Side-chain swaps in a minibinder against a Caenorhabditis ubiquitin-like protein

The target was a ubiquitin-like domain-containing protein from Caenorhabditis.

Target sequence: MPKKNVSFRDGVIIRVVKKHDLIIEFLVKETTKMEKVKSKFAEELGVDKSHLCFIYKDRFIAHDDTAQTLGLQHRDEITVLSLEQAEPGVYDLVGLD

Starting binder sequence: SLEIFYFTYIFDGYLVILKIELDDGLLISVSVRLIKLGSGEEPINLQIDVDEEPVDDVDEKADEIKEIVNEIIEYLEQ

Backbone model:
């Protein structure tokens, strides 16, 4: 169908994981803004996304990041932590953005 | 206003539950739950990223989404 440009072969499936809480698989396009992923995950978890920290390969995911800027590949995993669970120095790094 | 549509079907041993959300007729969310029948495994929660677009016929949109989901199920069966 011409109206739908998202197919499994045109996108990547990534796992967004908050251990002991919630796991969601996201099928995203390279251009998908990670803000959208963060918002949907927080919505499903029932919390404000400002209380969460999203990490990929030891980097914090910025609001302007996309699957492309992060180089996300199939079955890549994004770790979600509440800010209380992160090490103290992590709060300073999140605040610098 | 928000409208939520559910579609349920079986494919390749999976029970599939689609949740399609429209806001003022615009597609805003597609959520999928995959349940492997008879396995006792935890369901898979899948979110398909969609561009906001008008949806005139939600049944037709669901059929498009089923094609994507069925491809994913076949991938899982590798």

No experimental measurements stand behind these structures or binding outcomes; all are computed predictions.

Variant 1 combined Q47I and L76F. Binder Gln47, on strand 4, lay against target Ile24, Phe26 and Lys40 and made backbone hydrogen bonds with Glu25 and Leu27; the binder's helical Leu76 had no steady contact. The predicted hold on the target was far firmer, and this became the working design. Ile47 kept those contacts and added target Glu44, while Phe76 reached target Ile13 and Arg75. Extra nonpolar burial probably outweighed the loss of binder Glu21's salt bridge to target Lys40, though neither swap was tested alone.

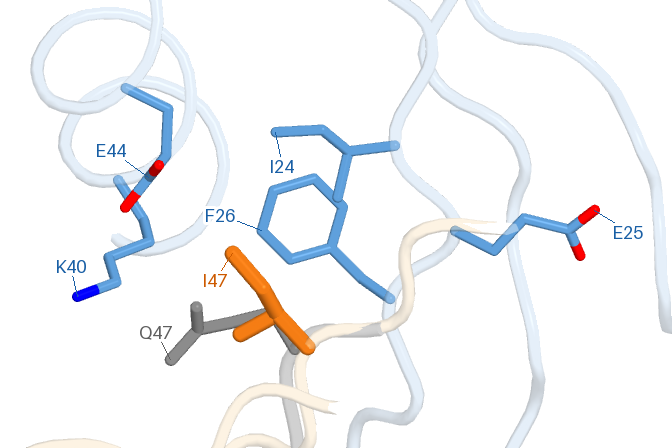
Q47I beside target Ile24, Phe26, Lys40 and Glu44, with the old side chain gray, the new orange and target residues blue. Each close-up shows one of several predicted models, with close polar atoms joined by dashes; the text counts only contacts that most of the models share.

Variant 2 made I47Y, at the same strand position, and E53D, where a loop glutamate grazed target Asn5. It was predicted to perform worse than the working design. Tyr47 retained the backbone pairing but lost target Ile24 and Glu44, suggesting that its ring fitted less well.

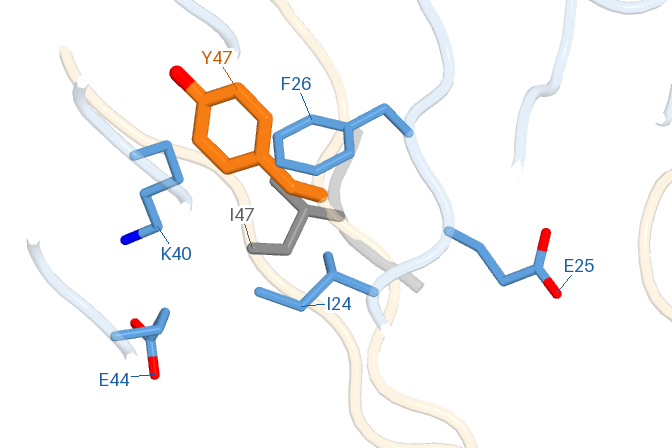
I47Y beside target Ile24, Phe26, Lys40 and Glu44.

Variant 3 joined I47K to L46M and Y75H. Binder Leu46 had touched target Glu25, and Tyr75 target Phe8, His74 and Arg75. The swaps left the modelled binder far less sticky. Lys47 formed a salt bridge with target Glu44 and Met46 reached target Ile13, but His75 retained only target Phe8. The new charge pair apparently could not offset poorer nonpolar packing.

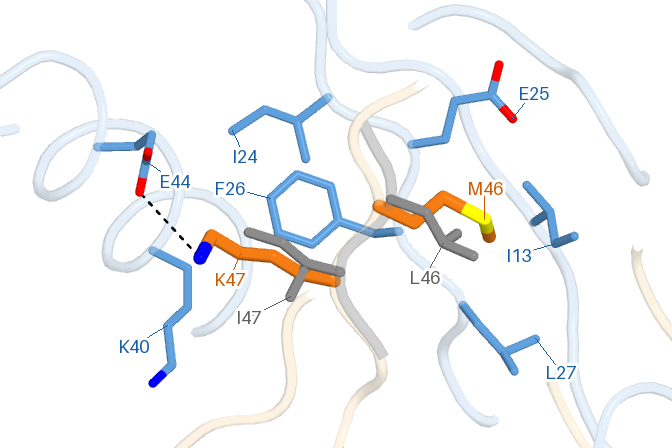
I47K and L46M near target Ile13, Glu25, Phe26 and Glu44.

Variant 4 carried I44M, D49L and I68V. Binder Ile44 met target Glu25, Asp49 bonded to target Thr32 and Lys36, and Ile68 skimmed the surface around target Phe8. The predicted hold was neither firmer nor looser. Leu49 exchanged those polar bonds for contact with target Val37 and Lys40, possibly an even trade.

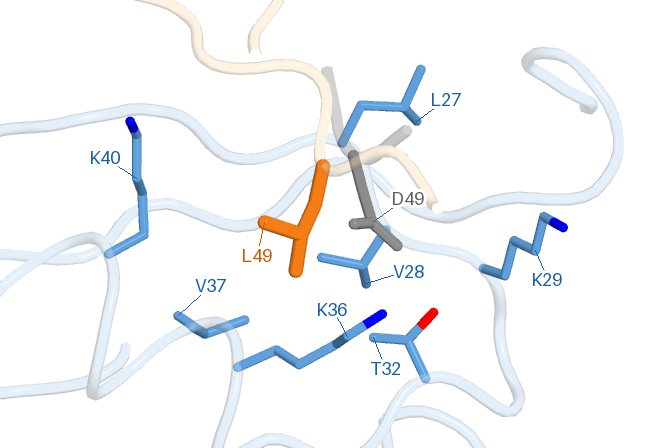
D49L among target Thr32, Lys36, Val37 and Lys40.

Variant 5 paired I47F, over target Phe26, with E71R, where the helix rested on target Phe8. Its computed performance fell far below the working design's. Both new residues kept their predecessors' partners, so the contacts did not explain the drop.

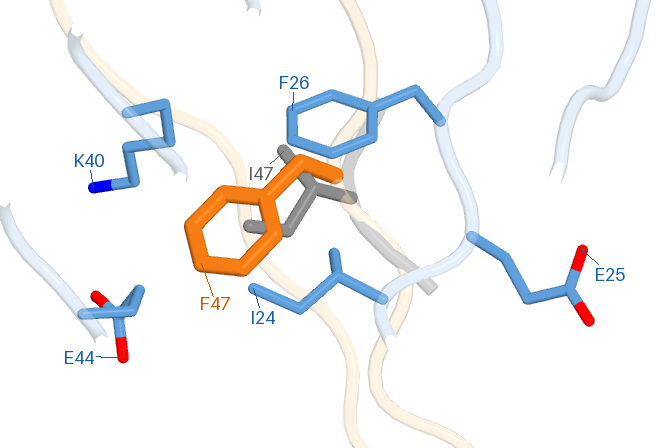
I47F beside target Ile24, Phe26, Lys40 and Glu44.

Variant 6 introduced Y14W, K61F and Y75F. Binder Tyr14 had no steady contact, Lys61 grazed target Asn5, and Tyr75 lay against target Phe8, His74 and Arg75. The swaps made the binder stickier in prediction, and all were carried into the working design. The contacts were unchanged. Removing the hydroxyl at position 75 may have eased burial of the ring, but the other swaps could also have contributed.

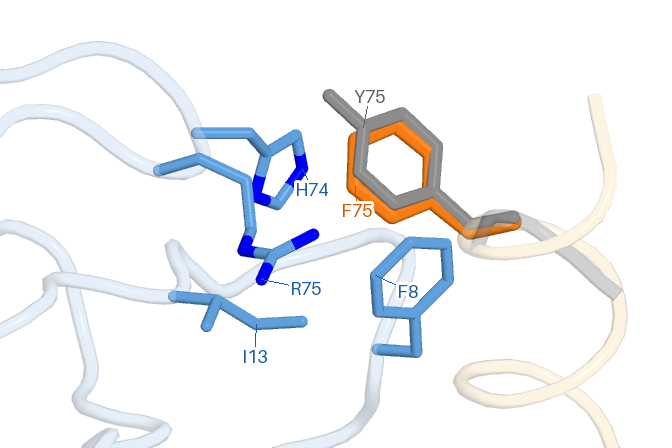
Y75F among target Phe8, Ile13, His74 and Arg75.

Variant 7 made I4T and Y6F, both outside the interface, and I72V, where the helix touched target Phe8 and Ile13. The modelled hold was about as firm as the working design's. Val72 kept both partners, and a new salt bridge from binder Glu64 to target Lys3 brought no evident net gain.

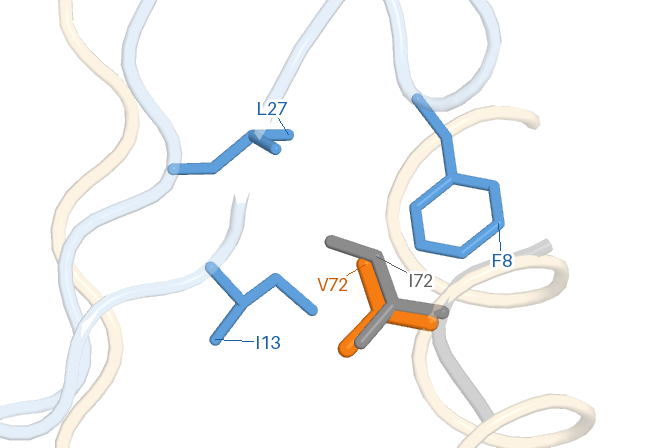
I72V near target Phe8, Ile13 and Leu27.

Variant 8 combined N45G, I47L and D51H. Binder Asn45 paired with the backbone of target Glu25, Ile47 covered the patch around target Phe26, and Asp51 formed salt bridges with target Lys29 and Lys36. Predicted performance was far worse. Backbone pairing survived, but both bridges disappeared and Leu47 lost target Lys40 and Glu44. These losses, or glycine's flexibility within a strand, could have been responsible.

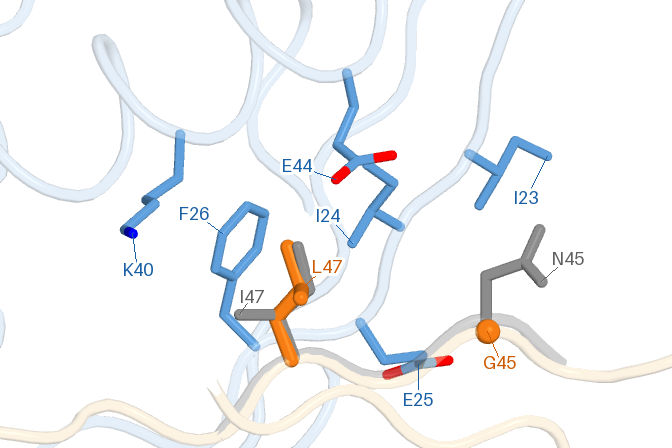
I47L and N45G along target Ile24, Glu25 and Phe26.

Variant 9 coupled D12N, in a loop without steady contact, with I72V, facing target Phe8 and Ile13. The modelled binder was no more or less sticky. Val72 again reached both, suggesting that isoleucine's extra carbon was dispensable.

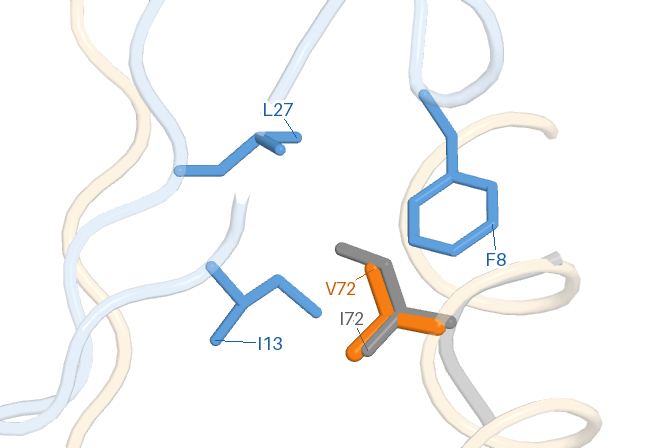
I72V beside target Phe8, Ile13 and Leu27.

Variant 10 put I72V with S29G and S39T. Binder Ser29 had hydrogen-bonded to target Lys40, whereas Ser39 had no steady partner. The predicted hold was essentially unchanged. Gly29 gave up that bond, which therefore seemed to contribute little.

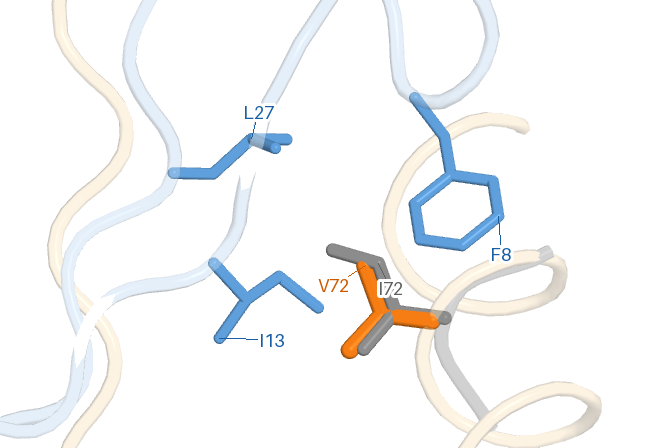
I72V with target Phe8, Ile13 and Leu27.

Variant 11 made I48L, where strand 4 leaned on target Leu27, and D56P, in a loop position off the interface. It was predicted to perform on a par with the working design. Leu48 kept the contact, so either aliphatic shape appeared acceptable.

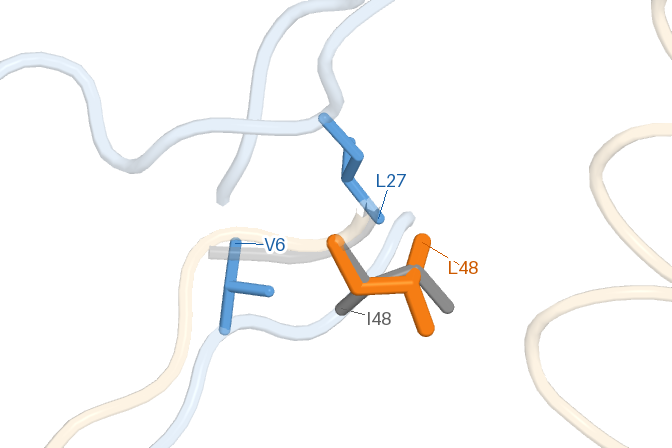
I48L near target Val6 and Leu27.

Variant 12 carried L27H and F76E. Binder Leu27 brushed target Asn5, and Phe76 rested against target Arg75. The swaps rendered the binder far less sticky in prediction. Glu76 formed a salt bridge with that arginine, but binder Phe75 lost contact with it. An aromatic face may suit this site better than a countercharge, although L27H could have shared the blame.

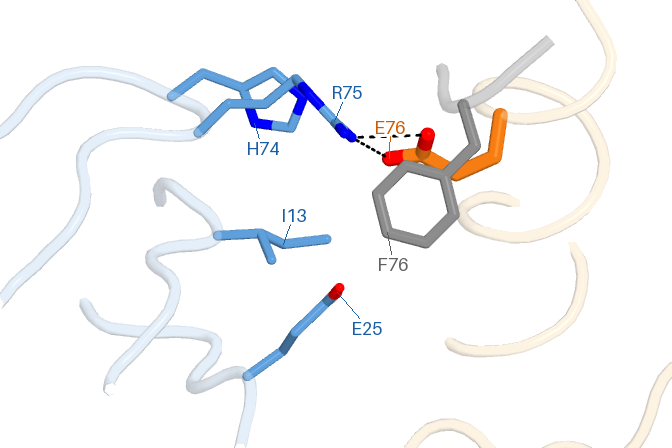
F76E near target Ile13, Glu25, His74 and Arg75.

Variant 13 combined L27Q, E64Y and F75I. Binder Leu27 and Glu64 lightly met target Asn5 and Lys3, respectively, while Phe75 spanned target Phe8, His74 and Arg75. The computed hold was far looser. Tyr64 gained target Pro2 and Val6, but Ile75 kept only target Phe8, probably lacking the ring's reach.

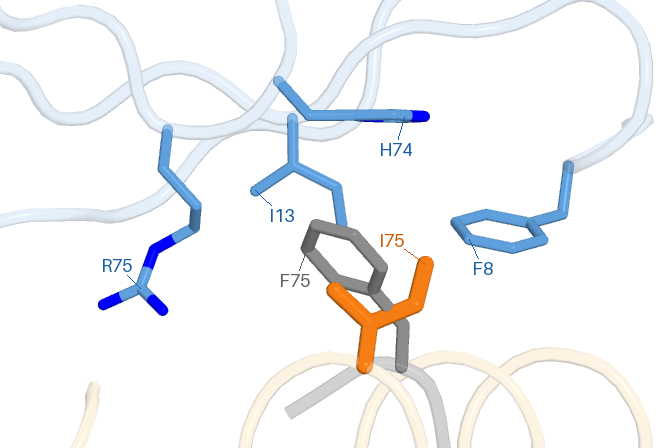
F75I among target Phe8, His74 and Arg75.

Variant 14 made L46F, next to target Glu25, and F75W and F76Y, at the two rings touching target Arg75. Its predicted performance was worse than the working design's. Yet contacts grew: Phe46 and Trp75 both reached target Ile13, and Tyr76 hydrogen-bonded to target Glu25. Crowding was possible, but the contacts alone gave no explanation.

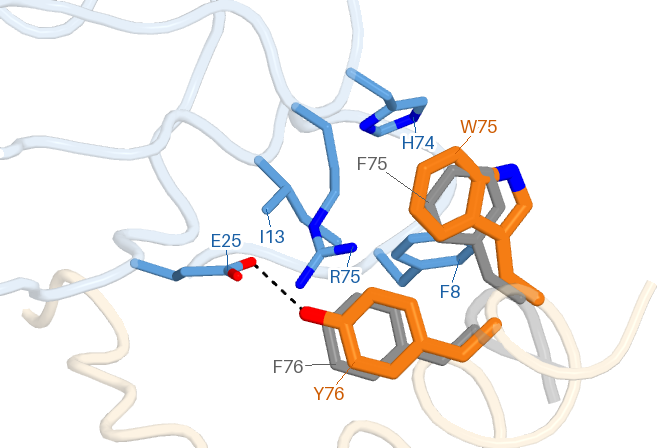
F75W and F76Y near target Phe8, Ile13, Glu25 and Arg75.

Variant 15 paired L46K with F75S, replacing the leucine beside target Glu25 and the ring against target Phe8, His74 and Arg75. The binder was predicted to be far less sticky. No reliable bound arrangement emerged, perhaps because too much nonpolar surface had been removed.

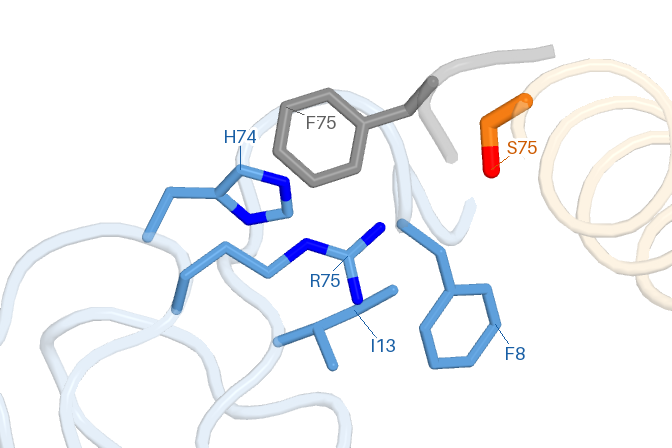
F75S with target Phe8, His74 and Arg75.

Variant 16 introduced V55A, F61L and F75N. Binder Val55 had no steady partner, Phe61 grazed target Asn5, and Phe75 occupied the site at target Phe8. The modelled hold was far looser. Asn75 only brushed target Arg75, and binder Phe76 lost that residue, suggesting that the two rings had supported each other.

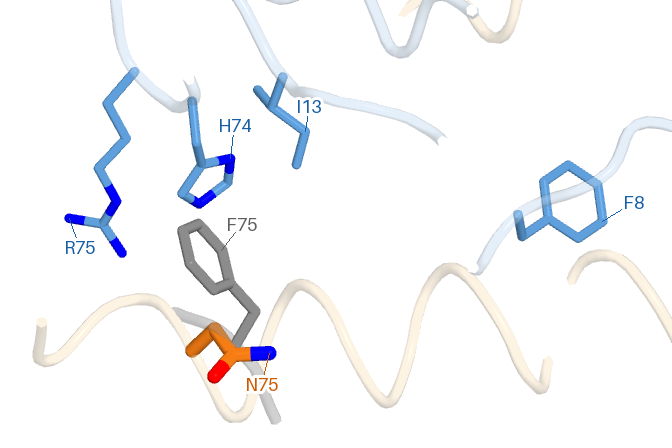
F75N near target Phe8, His74 and Arg75.

Variant 17 carried D49F, E53G and F76D. Binder Asp49 bonded to target Thr32 and Lys36, Glu53 lacked steady contact, and Phe76 touched target Arg75. Computed performance was far worse. Phe49 spread onto target Phe26, Val37 and Lys40, and Asp76 formed a salt bridge with target Arg75, but the binder shifted and lost hydrogen bonds to target Lys36 and Lys40. Either bulk at 49 or the missing ring at 76 might have displaced it.

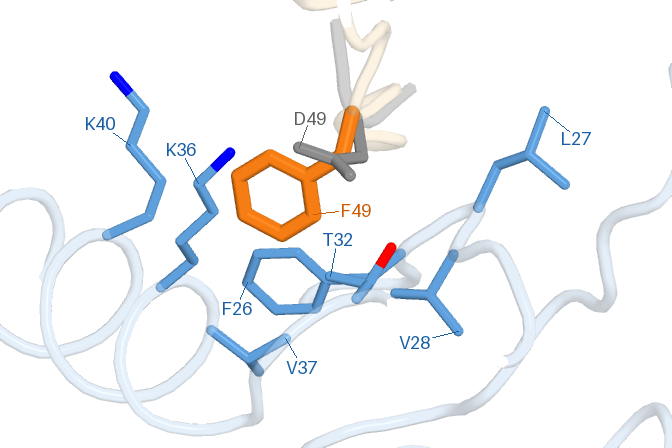
D49F among target Phe26, Thr32, Lys36 and Lys40.

Variant 18 combined I47E, E71W and F76W, at residues whose target partners included Phe26, Phe8 and Arg75, respectively. The swaps left the modelled binder far less sticky. Trp76 added target Ile13, but Trp71 lost steady contact, and Glu47 sat close to target Glu44, where like charges probably repelled.

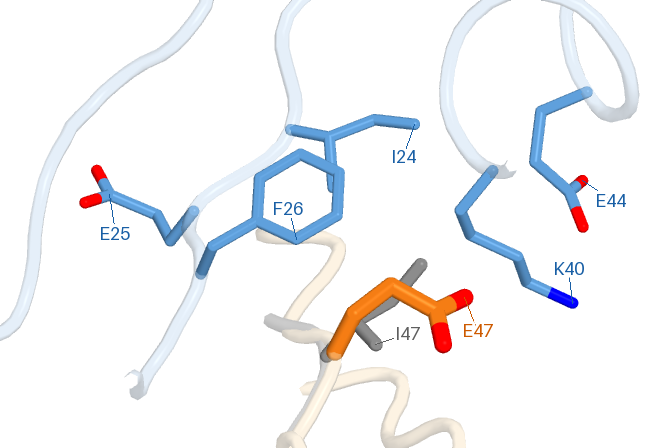
I47E beside target Ile24, Phe26, Lys40 and Glu44.

The best design overall was variant 6, which carried Y14W, Q47I, K61F, Y75F and L76F and was predicted to bind far better than the start.

Final binder sequence: SLEIFYFTYIFDGWLVILKIELDDGLLISVSVRLIKLGSGEEPINLIIDVDEEPVDDVDEFADEIKEIVNEIIEFFEQ

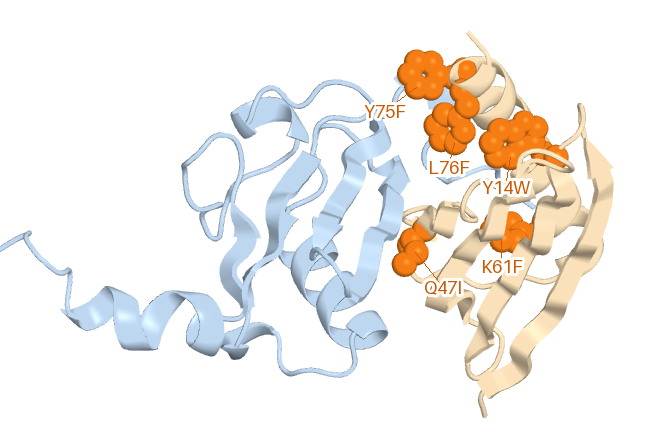
The final complex, with the target pale blue, the binder pale orange and side chains that differ from the start as orange spheres.

The predictions favored a binder strand, through positions 45 to 49, paired with the backbone of target Glu25 and Leu27, with isoleucine at 47 covering target Ile24 and Phe26. Every variant that replaced this isoleucine, whether with a ring, a charge or leucine, fared worse, though always alongside other swaps. On the binder helix, they favored phenylalanines at 75 and 76 against target Phe8, His74 and Arg75, with isoleucine or valine at 72. Binder positions 48 and 49 tolerated leucine, and Asp51 appeared worth keeping opposite target Lys29 and Lys36. The predictions argued against smaller or more polar residues at 75, acids at 76, and enlarging several interface residues at once merely to add contacts.